# Redesigning a minibinder for an EAL domain-containing protein

The target is an EAL domain-containing protein.

Target sequence: MDRPSVLFDESNCDECACGNGLDFSFSFAFQPIVDATNKTVFAYEALVRGTEGQGAMTVLDKVNSQNQYAFDQICRVKAVKLASRLDMKAMLSINFMPNAVYQAEYCIRTTLAAAKTYNFDTRKIIFEVVEGEEMTSVDHLTSIIEAYQSMGFSTAIDDFGAGYSRYNLMISSPPDLLKLDMGLVRNIHAEPNKQAVVSGIITMMRQLGGRIVAEGVETPEEYFWFRSQGIALYQGYLFAKPGFECLPEPVFPD

Starting binder: MSEEDRQRIINVSDLVFERFGVEVNEEFINSFSDDQLEIILKFIDSYAELYGDPDFEQIDDFFDFSPLLFAIFVMLDDGVEIDVEDFIELLQ

Predicted complex (target, then binder):
Amino acid sequence: MDRPSVLFDESNCDECACGNGLDFSFSFAFQPIVDATNKTVFAYEALVRGTEGQGAMTVLDKVNSQNQYAFDQICRVKAVKLASRLDMKAMLSINFMPNAVYQAEYCIRTTLAAAKTYNFDTRKIIFEVVEGEEMTSVDHLTSIIEAYQSMGFSTAIDDFGAGYSRYNLMISSPPDLLKLDMGLVRNIHAEPNKQAVVSGIITMMRQLGGRIVAEGVETPEEYFWFRSQGIALYQGYLFAKPGFECLPEPVFPD
Amino acid sequence: MSEEDRQRIINVSDLVFERFGVEVNEEFINSFSDDQLEIILKFIDSYAELYGDPDFEQIDDFFDFSPLLFAIFVMLDDGVEIDVEDFIELLQ
Repeated sequence: MDRPSVLFDESNCDECACGNGLDFSFSFAFQPIVDATNKTVFAYEALVRGTEGQGAMTVLDKVNSQNQYAFDQICRVKAVKLASRLDMKAMLSINFMPNAVYQAEYCIRTTLAAAKTYNFDTRKIIFEVVEGEEMTSVDHLTSIIEAYQSMGFSTAIDDFGAGYSRYNLMISSPPDLLKLDMGLVRNIHAEPNKQAVVSGIITMMRQLGGRIVAEGVETPEEYFWFRSQGIALYQGYLFAKPGFECLPEPVFPD
Repeated sequence: MSEEDRQRIINVSDLVFERFGVEVNEEFINSFSDDQLEIILKFIDSYAELYGDPDFEQIDDFFDFSPLLFAIFVMLDDGVEIDVEDFIELLQ
């Protein structure tokens, strides 16, 4: 039977059974987050793709305020299913939708069910919290991080940048991982102001007991600067590009 | 499976799925096999035995029941065999 499922039927026409189920299908690519000290894969980040490997925007452009919760739940179930099917031994990192506001409690229960069904260890799941164009309250984000950690999940904050309110989140409930925005990483070896800012962030996270991921690393010079600062976790094309429905093996420059 | 059972699945699932932007009607439910619908019905009935019929005016009922029911539908729609007892266990 080659027909799409009712939940994933991609129909937006007035003449079809529009509005029955989620009207599009999707899959994932995986990109390694590597431990360059041990030369191992720490985690794979699940990145939304069209069913034939199309970029994330071909899927995300169909997400709106009416379907975002269904999309988020389906993301959790399908990401865990695919990770299990690929026999992923490393941690699985799953994103919240960019700019989506939804109830985190949905993810907790659905992810537990998916992990149990697909025999994936919940302790190997990282939830990446992405702040959208509007600020989520610090109290809300704190409760999310605390709830996920209490259930055995790891937590990460993505796109860390300038902002007094983001530092308040670090005070209230520090995440297990902080992912440095690509804008801070790019050309850091040659930019003293970036070096000063990032060195401060590294010191802060060390004292809070969390770890830093340098993301978007594309050059050996960027990597060597972070390595000189004692950073072990990296993500970027220098190590591996995302692989559609597969687990790429990274290359280490040294 | 009886028409009353099918209608019960529709009624409960439509309340849950309204929050997810998904309409549940006879056409939607008919896309599932009777074996799949029995799994769904067992989950609904197990919740009802523990807590009474779902009251989605209370947020706690929504978070205890709705995400698990939705996940069951997603997994069944994907053709996955599930052990409904694992989901019932999560209700408690």

Nothing here was measured in a lab: all structures and effects on binding are computed predictions.

## 1. What do V22->L and F63->L do to the binder?

Result: Together they are predicted to be neutral, so the starting design remains the parent.

The binder settles differently, and its loop residue 22 trades target G21 for V6. In helix 4, L63 meets target Q103 and Y106 just as phenylalanine did, suggesting these contacts need no aromatic ring.

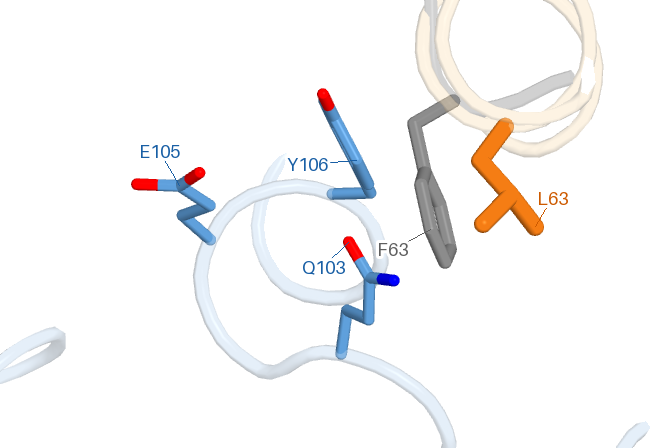
F63->L beside target Q103, E105 and Y106, with the old side chain gray, the new one orange and target residues blue. In every panel, a dashed line is a polar contact in that particular model; only those that persist from model to model count as bonds in the text.

## 2. Does E23->S in the binder's loop matter?

Result: No change in affinity is expected, and the parent stays.

E23 has no stable partner, and serine only grazes target L7 and D9. Removing this peripheral charge seems to matter little.

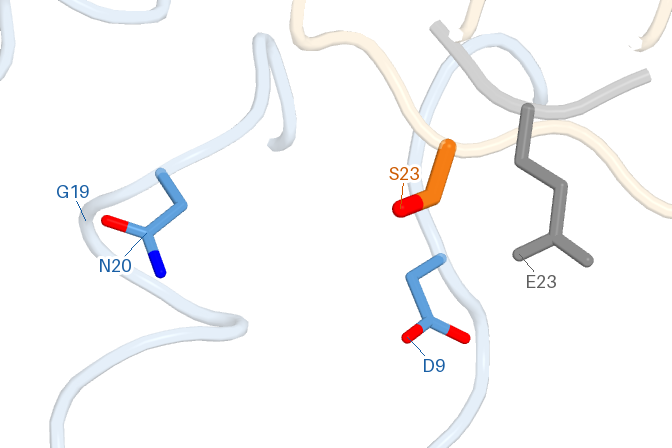
E23->S near target D9, G19 and N20.

## 3. How does L68->F in helix 4 fare?

Result: The replacement is computed to be neutral and is not kept.

The ring retains leucine's contact with target R109 and also reaches A113. Among other changes, binder L90 loses A113 and its backbone hydrogen bond to R109, so gains and losses may cancel.

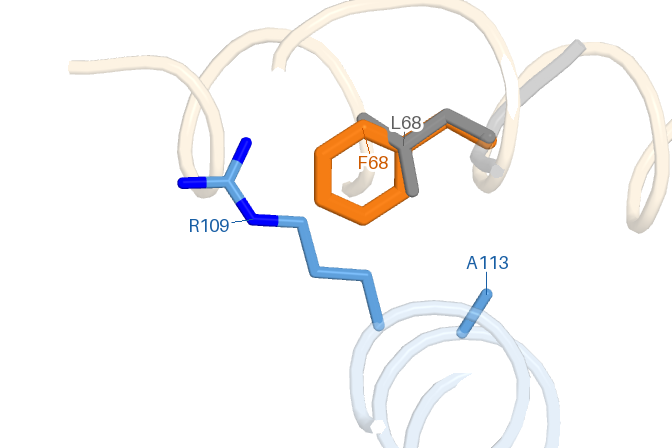
L68->F with target R109 and A113.

## 4. What happens with L68->A and L90->V?

Result: This pair is predicted to impair binding and is dropped.

In the parent, L68 rests against target R109, while L90 in helix 5 covers L112 and A113. Shortening both plausibly leaves this patch underfilled, but the variant has no reliable modelled placement to confirm that.

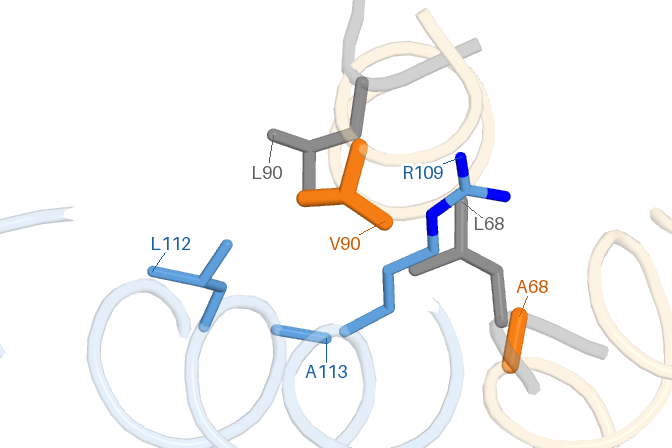
L90->V and L68->A with target R109, L112 and A113.

## 5. What about D64->F with L90->A?

Result: These replacements are expected to reduce affinity, so the parent stands.

Phenylalanine cannot make D64's salt bridge to target R109, and alanine lacks leucine's reach toward L112 and A113. The predicted complex is uncertain. Rounds 4 and 5 both shorten L90, hinting that its size matters.

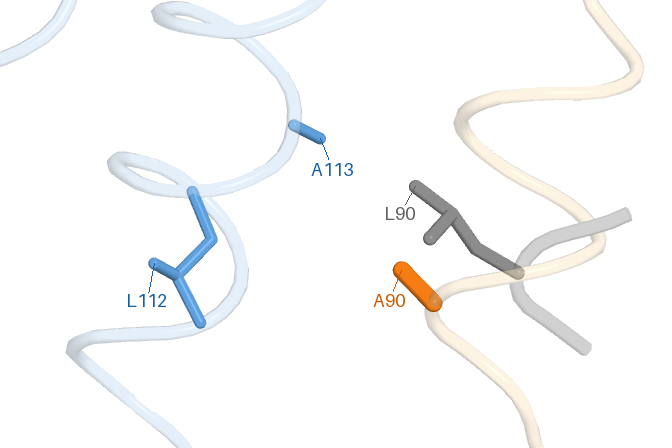
L90->A with target L112 and A113.

## 6. What comes of R8->Y and D64->N?

Result: Binding is predicted to improve, and this variant becomes the parent.

Residue 8, in helix 1, has no lasting target contact before or after. N64 exchanges the salt bridge for hydrogen bonds to target R109, including a backbone one, and leans on Y106. An amide can both donate and accept hydrogen bonds, making N64 the likelier contributor, though it is not tested alone.

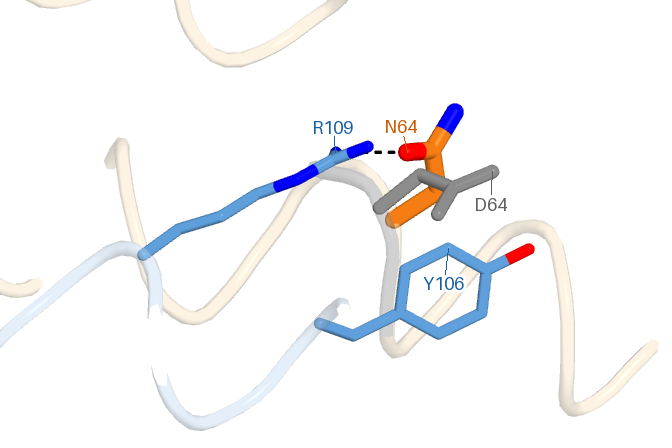
D64->N with target Y106 and R109.

## 7. Does F62->D in helix 4 make a difference?

Result: Its predicted effect is neutral, leaving the parent in place.

Neither side chain engages the target, which may explain why such a drastic change is tolerated. Nearby, binder R19 and P67 pick up target Y106 as N64 lets it go.

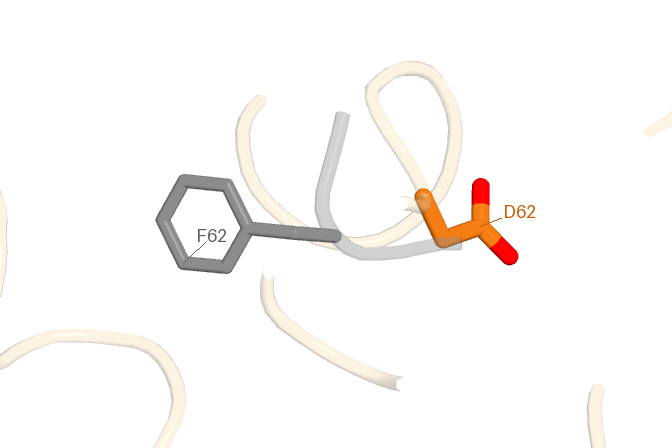
F62->D, with no target residue close enough to be drawn.

## 8. How do D60->E and P67->S play out?

Result: The combination is computed to be unfavorable and is discarded.

Both sit in helix 4. D60 hydrogen-bonds to target Y102, whereas the longer glutamate lies against Y106. P67 skims target Q73, Y106 and T110, while serine settles on Q73. The binder moves and N64 loses its backbone hydrogen bond to target R109, a possible source of the cost.

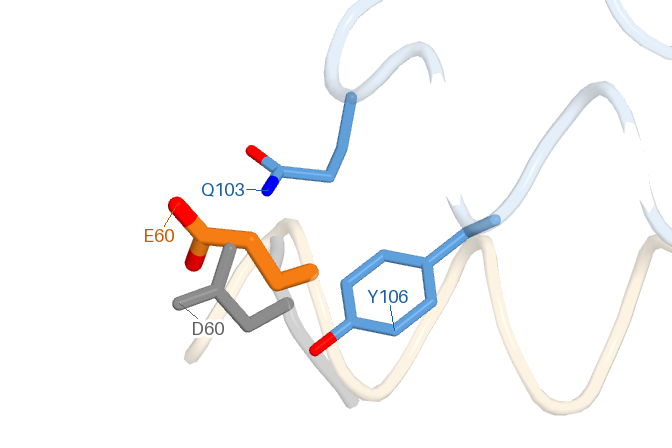
D60->E with target Q103 and Y106.

## 9. What follows from E23->S with F70->L?

Result: The pair is expected to enhance affinity greatly, and both pass into the new parent.

Residue 23 stays marginal. In helix 4, L70 keeps phenylalanine's contacts with target A70 and I74 but releases Q73. The binder repositions: its P67 meets Q73, and F63 gains a backbone hydrogen bond to target R109.

Perhaps the smaller hydrophobic side chain lets the helix seat better. E23->S was neutral alone, which points toward L70, but that was on an earlier parent.

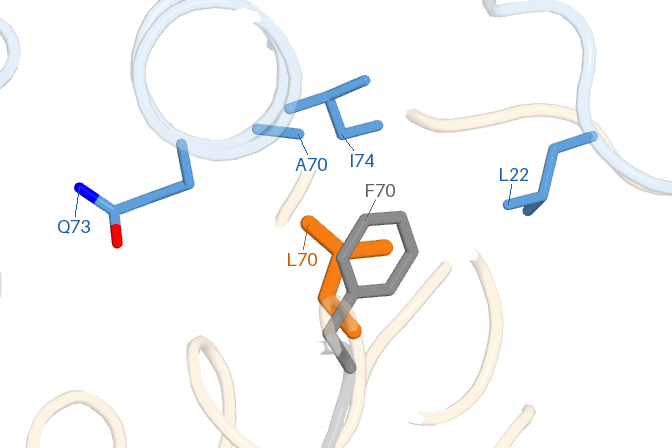
F70->L with target L22, A70, Q73 and I74.

## 10. What is the effect of M75->E and Q92->K?

Result: They are predicted to be strongly deleterious, and neither is kept.

M75 in helix 4 nestles among target V77, A114, T117 and Y118, while the terminal Q92 has no regular partner. Burying a carboxylate in that largely nonpolar pocket is the probable problem, although the variant cannot be placed reliably.

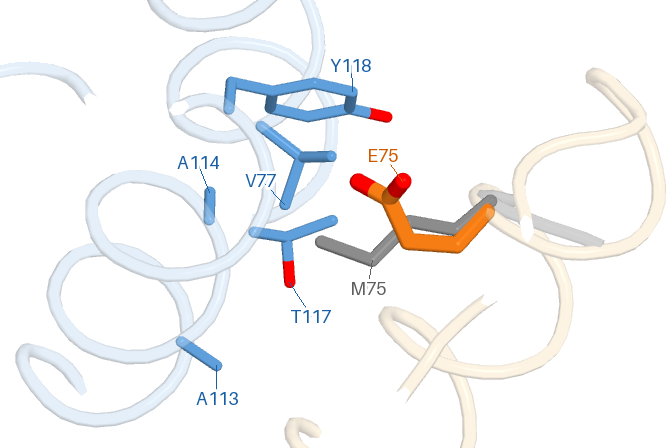
M75->E with target V77, A113, A114, T117 and Y118.

## 11. Where do D60->E and S66->A lead?

Result: Predicted binding is essentially unchanged, as is the parent.

This time E60 preserves aspartate's hydrogen bond and packing with target Y102, so either acid appears to serve. Residue 66, also in helix 4, stays out of the interface.

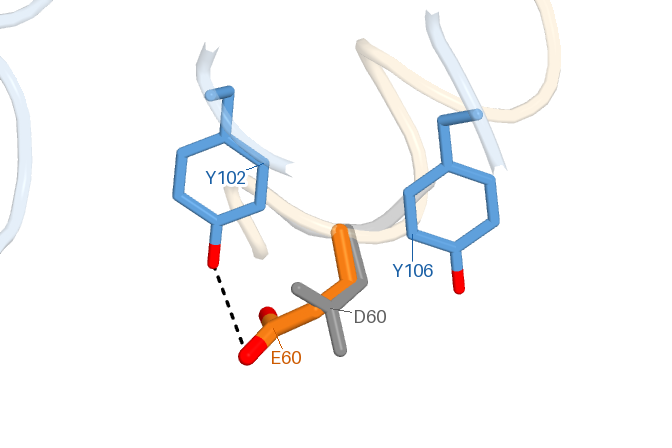
D60->E with target Y102 and Y106.

## 12. How does the binder respond to L70->Y and D78->K?

Result: A large reduction in affinity is expected, and the pair is set aside.

Tyrosine brings bulk and a hydroxyl to leucine's nonpolar site on target A70 and I74. Lysine replaces D78's salt bridge to target K81 with a like charge. Either could be responsible, and no trustworthy complex emerges to separate them.

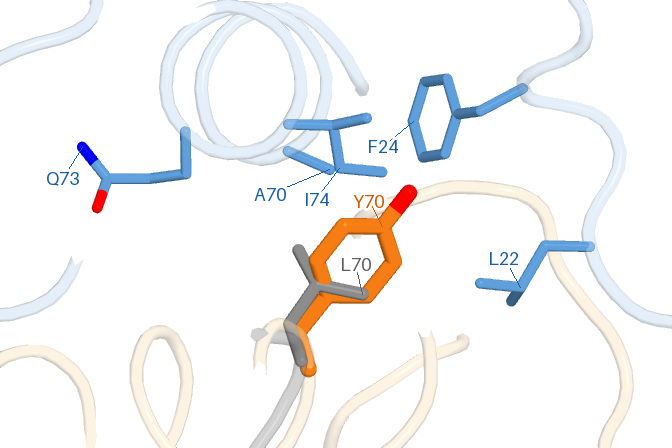
L70->Y with target L22, F24, A70, Q73 and I74.

## 13. What do F63->W and P67->S bring?

Result: The computed effect is unfavorable, so the parent is retained.

W63 keeps target Y69 and Y102 but loses Y106 and the backbone hydrogen bond to R109. S67 only brushes target Q73, where proline sat firmly, and binder D60 loses Y102. As in round 8, serine at 67 accompanies the loss of N64's backbone hydrogen bond, suggesting proline helps position this stretch.

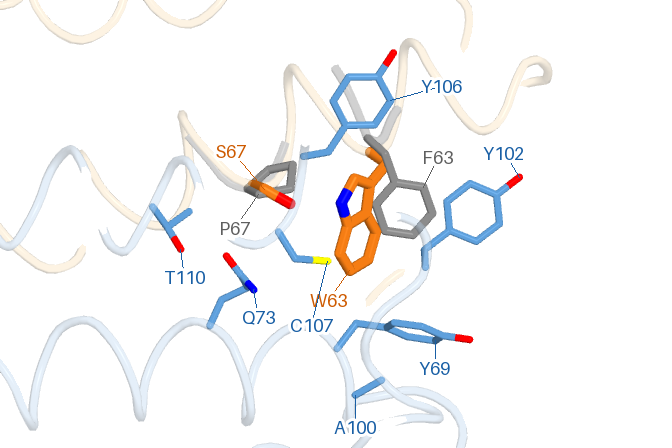
F63->W and P67->S with target Y69, Q73, Y102, Y106 and T110.

## 14. Do F20->L and D60->E change anything?

Result: They are predicted to be neutral and are not carried forward.

In helix 1, L20 holds target Y69 but gives up A70. E60 loses the hydrogen bond to target Y102, and binder F63 loses its bond to R109. The contacts do not explain why these losses cost so little.

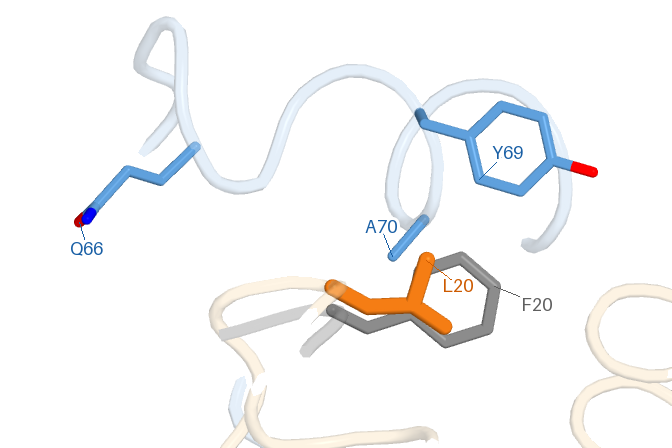
F20->L with target Q66, Y69 and A70.

## 15. What happens with A71->Y and D86->W?

Result: Binding is predicted to be severely impaired, and the parent stays.

A71 in helix 4 lies against target T110, probably with little room for tyrosine. In helix 5, tryptophan removes D86's salt bridge to target K116. With no dependable structure for the variant, crowding remains a guess.

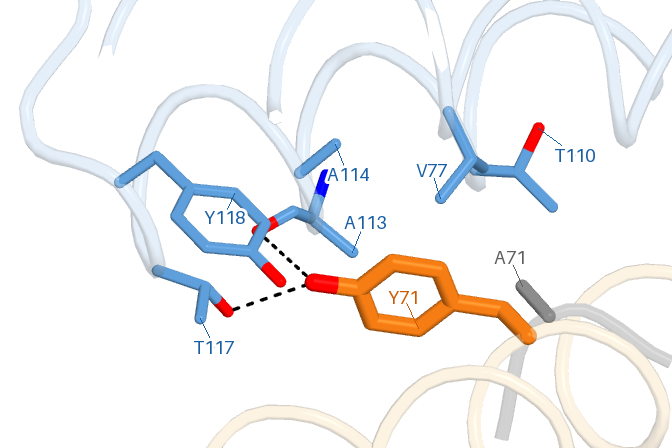
A71->Y with target V77, T110, A113, A114, T117 and Y118.

## 16. What does D86->F do?

Result: It is predicted to be beneficial, giving a new parent.

F86 forfeits the salt bridge but still lies along target K116 and adds A113, which binder M75 now touches too. Covering alanine and lysine's hydrocarbon stem apparently outweighs an exposed ion pair. This casts suspicion on A71->Y in round 15, though tryptophan may itself be too large.

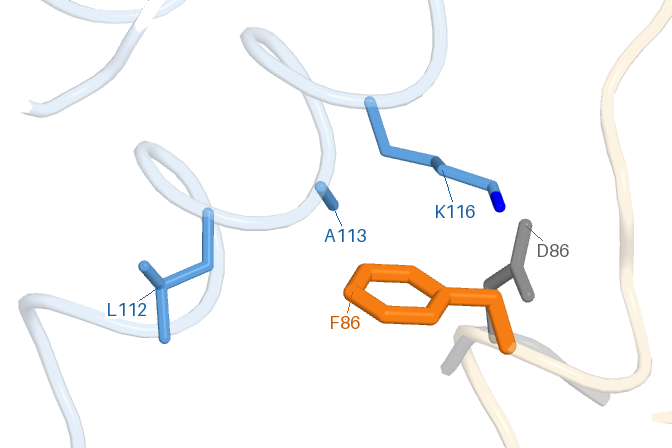
D86->F with target L112, A113 and K116.

## 17. How does D60->Y fare?

Result: It is computed to be highly unfavorable and is not adopted.

Tyrosine leaves target Y102 for Y106, and the binder is displaced. E60 lost the Y102 hydrogen bond in round 14 without an evident penalty, so the ring's bulk or the missing charge is a likelier cause.

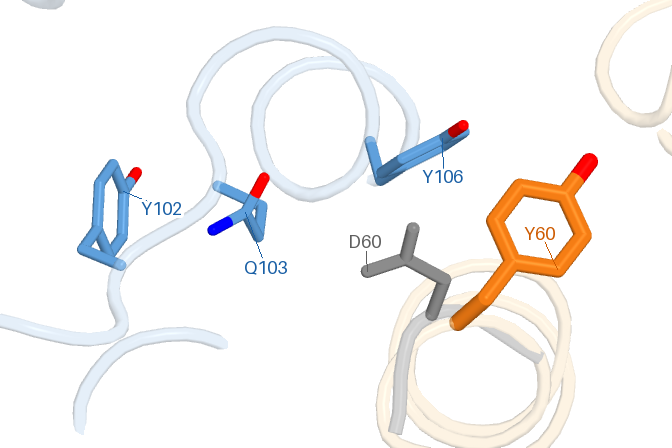
D60->Y with target Y102, Q103 and Y106.

## The best design and what the target wants

The round 16 design is best overall, carrying R8->Y, E23->S, D64->N, F70->L and D86->F. Its interface is modelled with confidence, and it is predicted to bind far better than the start.

Final binder: MSEEDRQYIINVSDLVFERFGVSVNEEFINSFSDDQLEIILKFIDSYAELYGDPDFEQIDDFFNFSPLLLAIFVMLDDGVEIDVEFFIELLQ

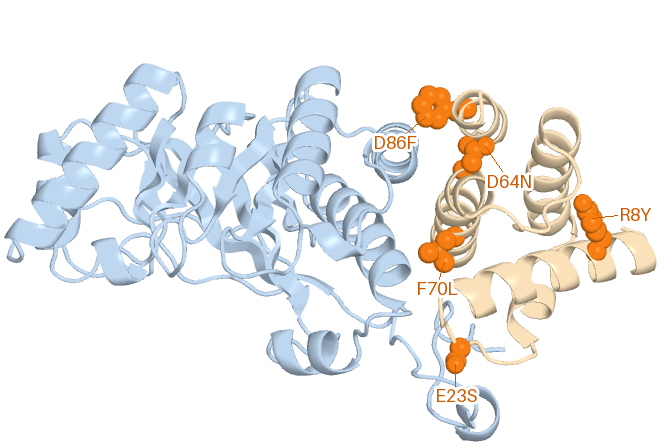
The whole final complex, with the target pale blue, the binder pale orange and side chains that differ from the start as orange spheres.

The predictions favor a hydrophobic center built from binder helices 4 and 5: L70 against target F24, A70 and I74; a small A71 against T110; M75 among V77, A114, T117 and Y118; and F86 and L90 over the stretch from L112 to K116.

Around it, they favor an acid at binder position 60 near target Y102, N64 hydrogen-bonding to R109, P67 against Q73, and D78 paired with target K81 and R85. Phenylalanine and leucine both appear acceptable at binder positions 20, 63 and 68.

The clearest thing to avoid is tyrosine at 60. On the weaker evidence of paired replacements, the predictions also disfavor tyrosine at 70 or 71, tryptophan at 63, phenylalanine at 64, serine at 67, negative charge at 75, positive charge at 78, and shortening L68 or L90.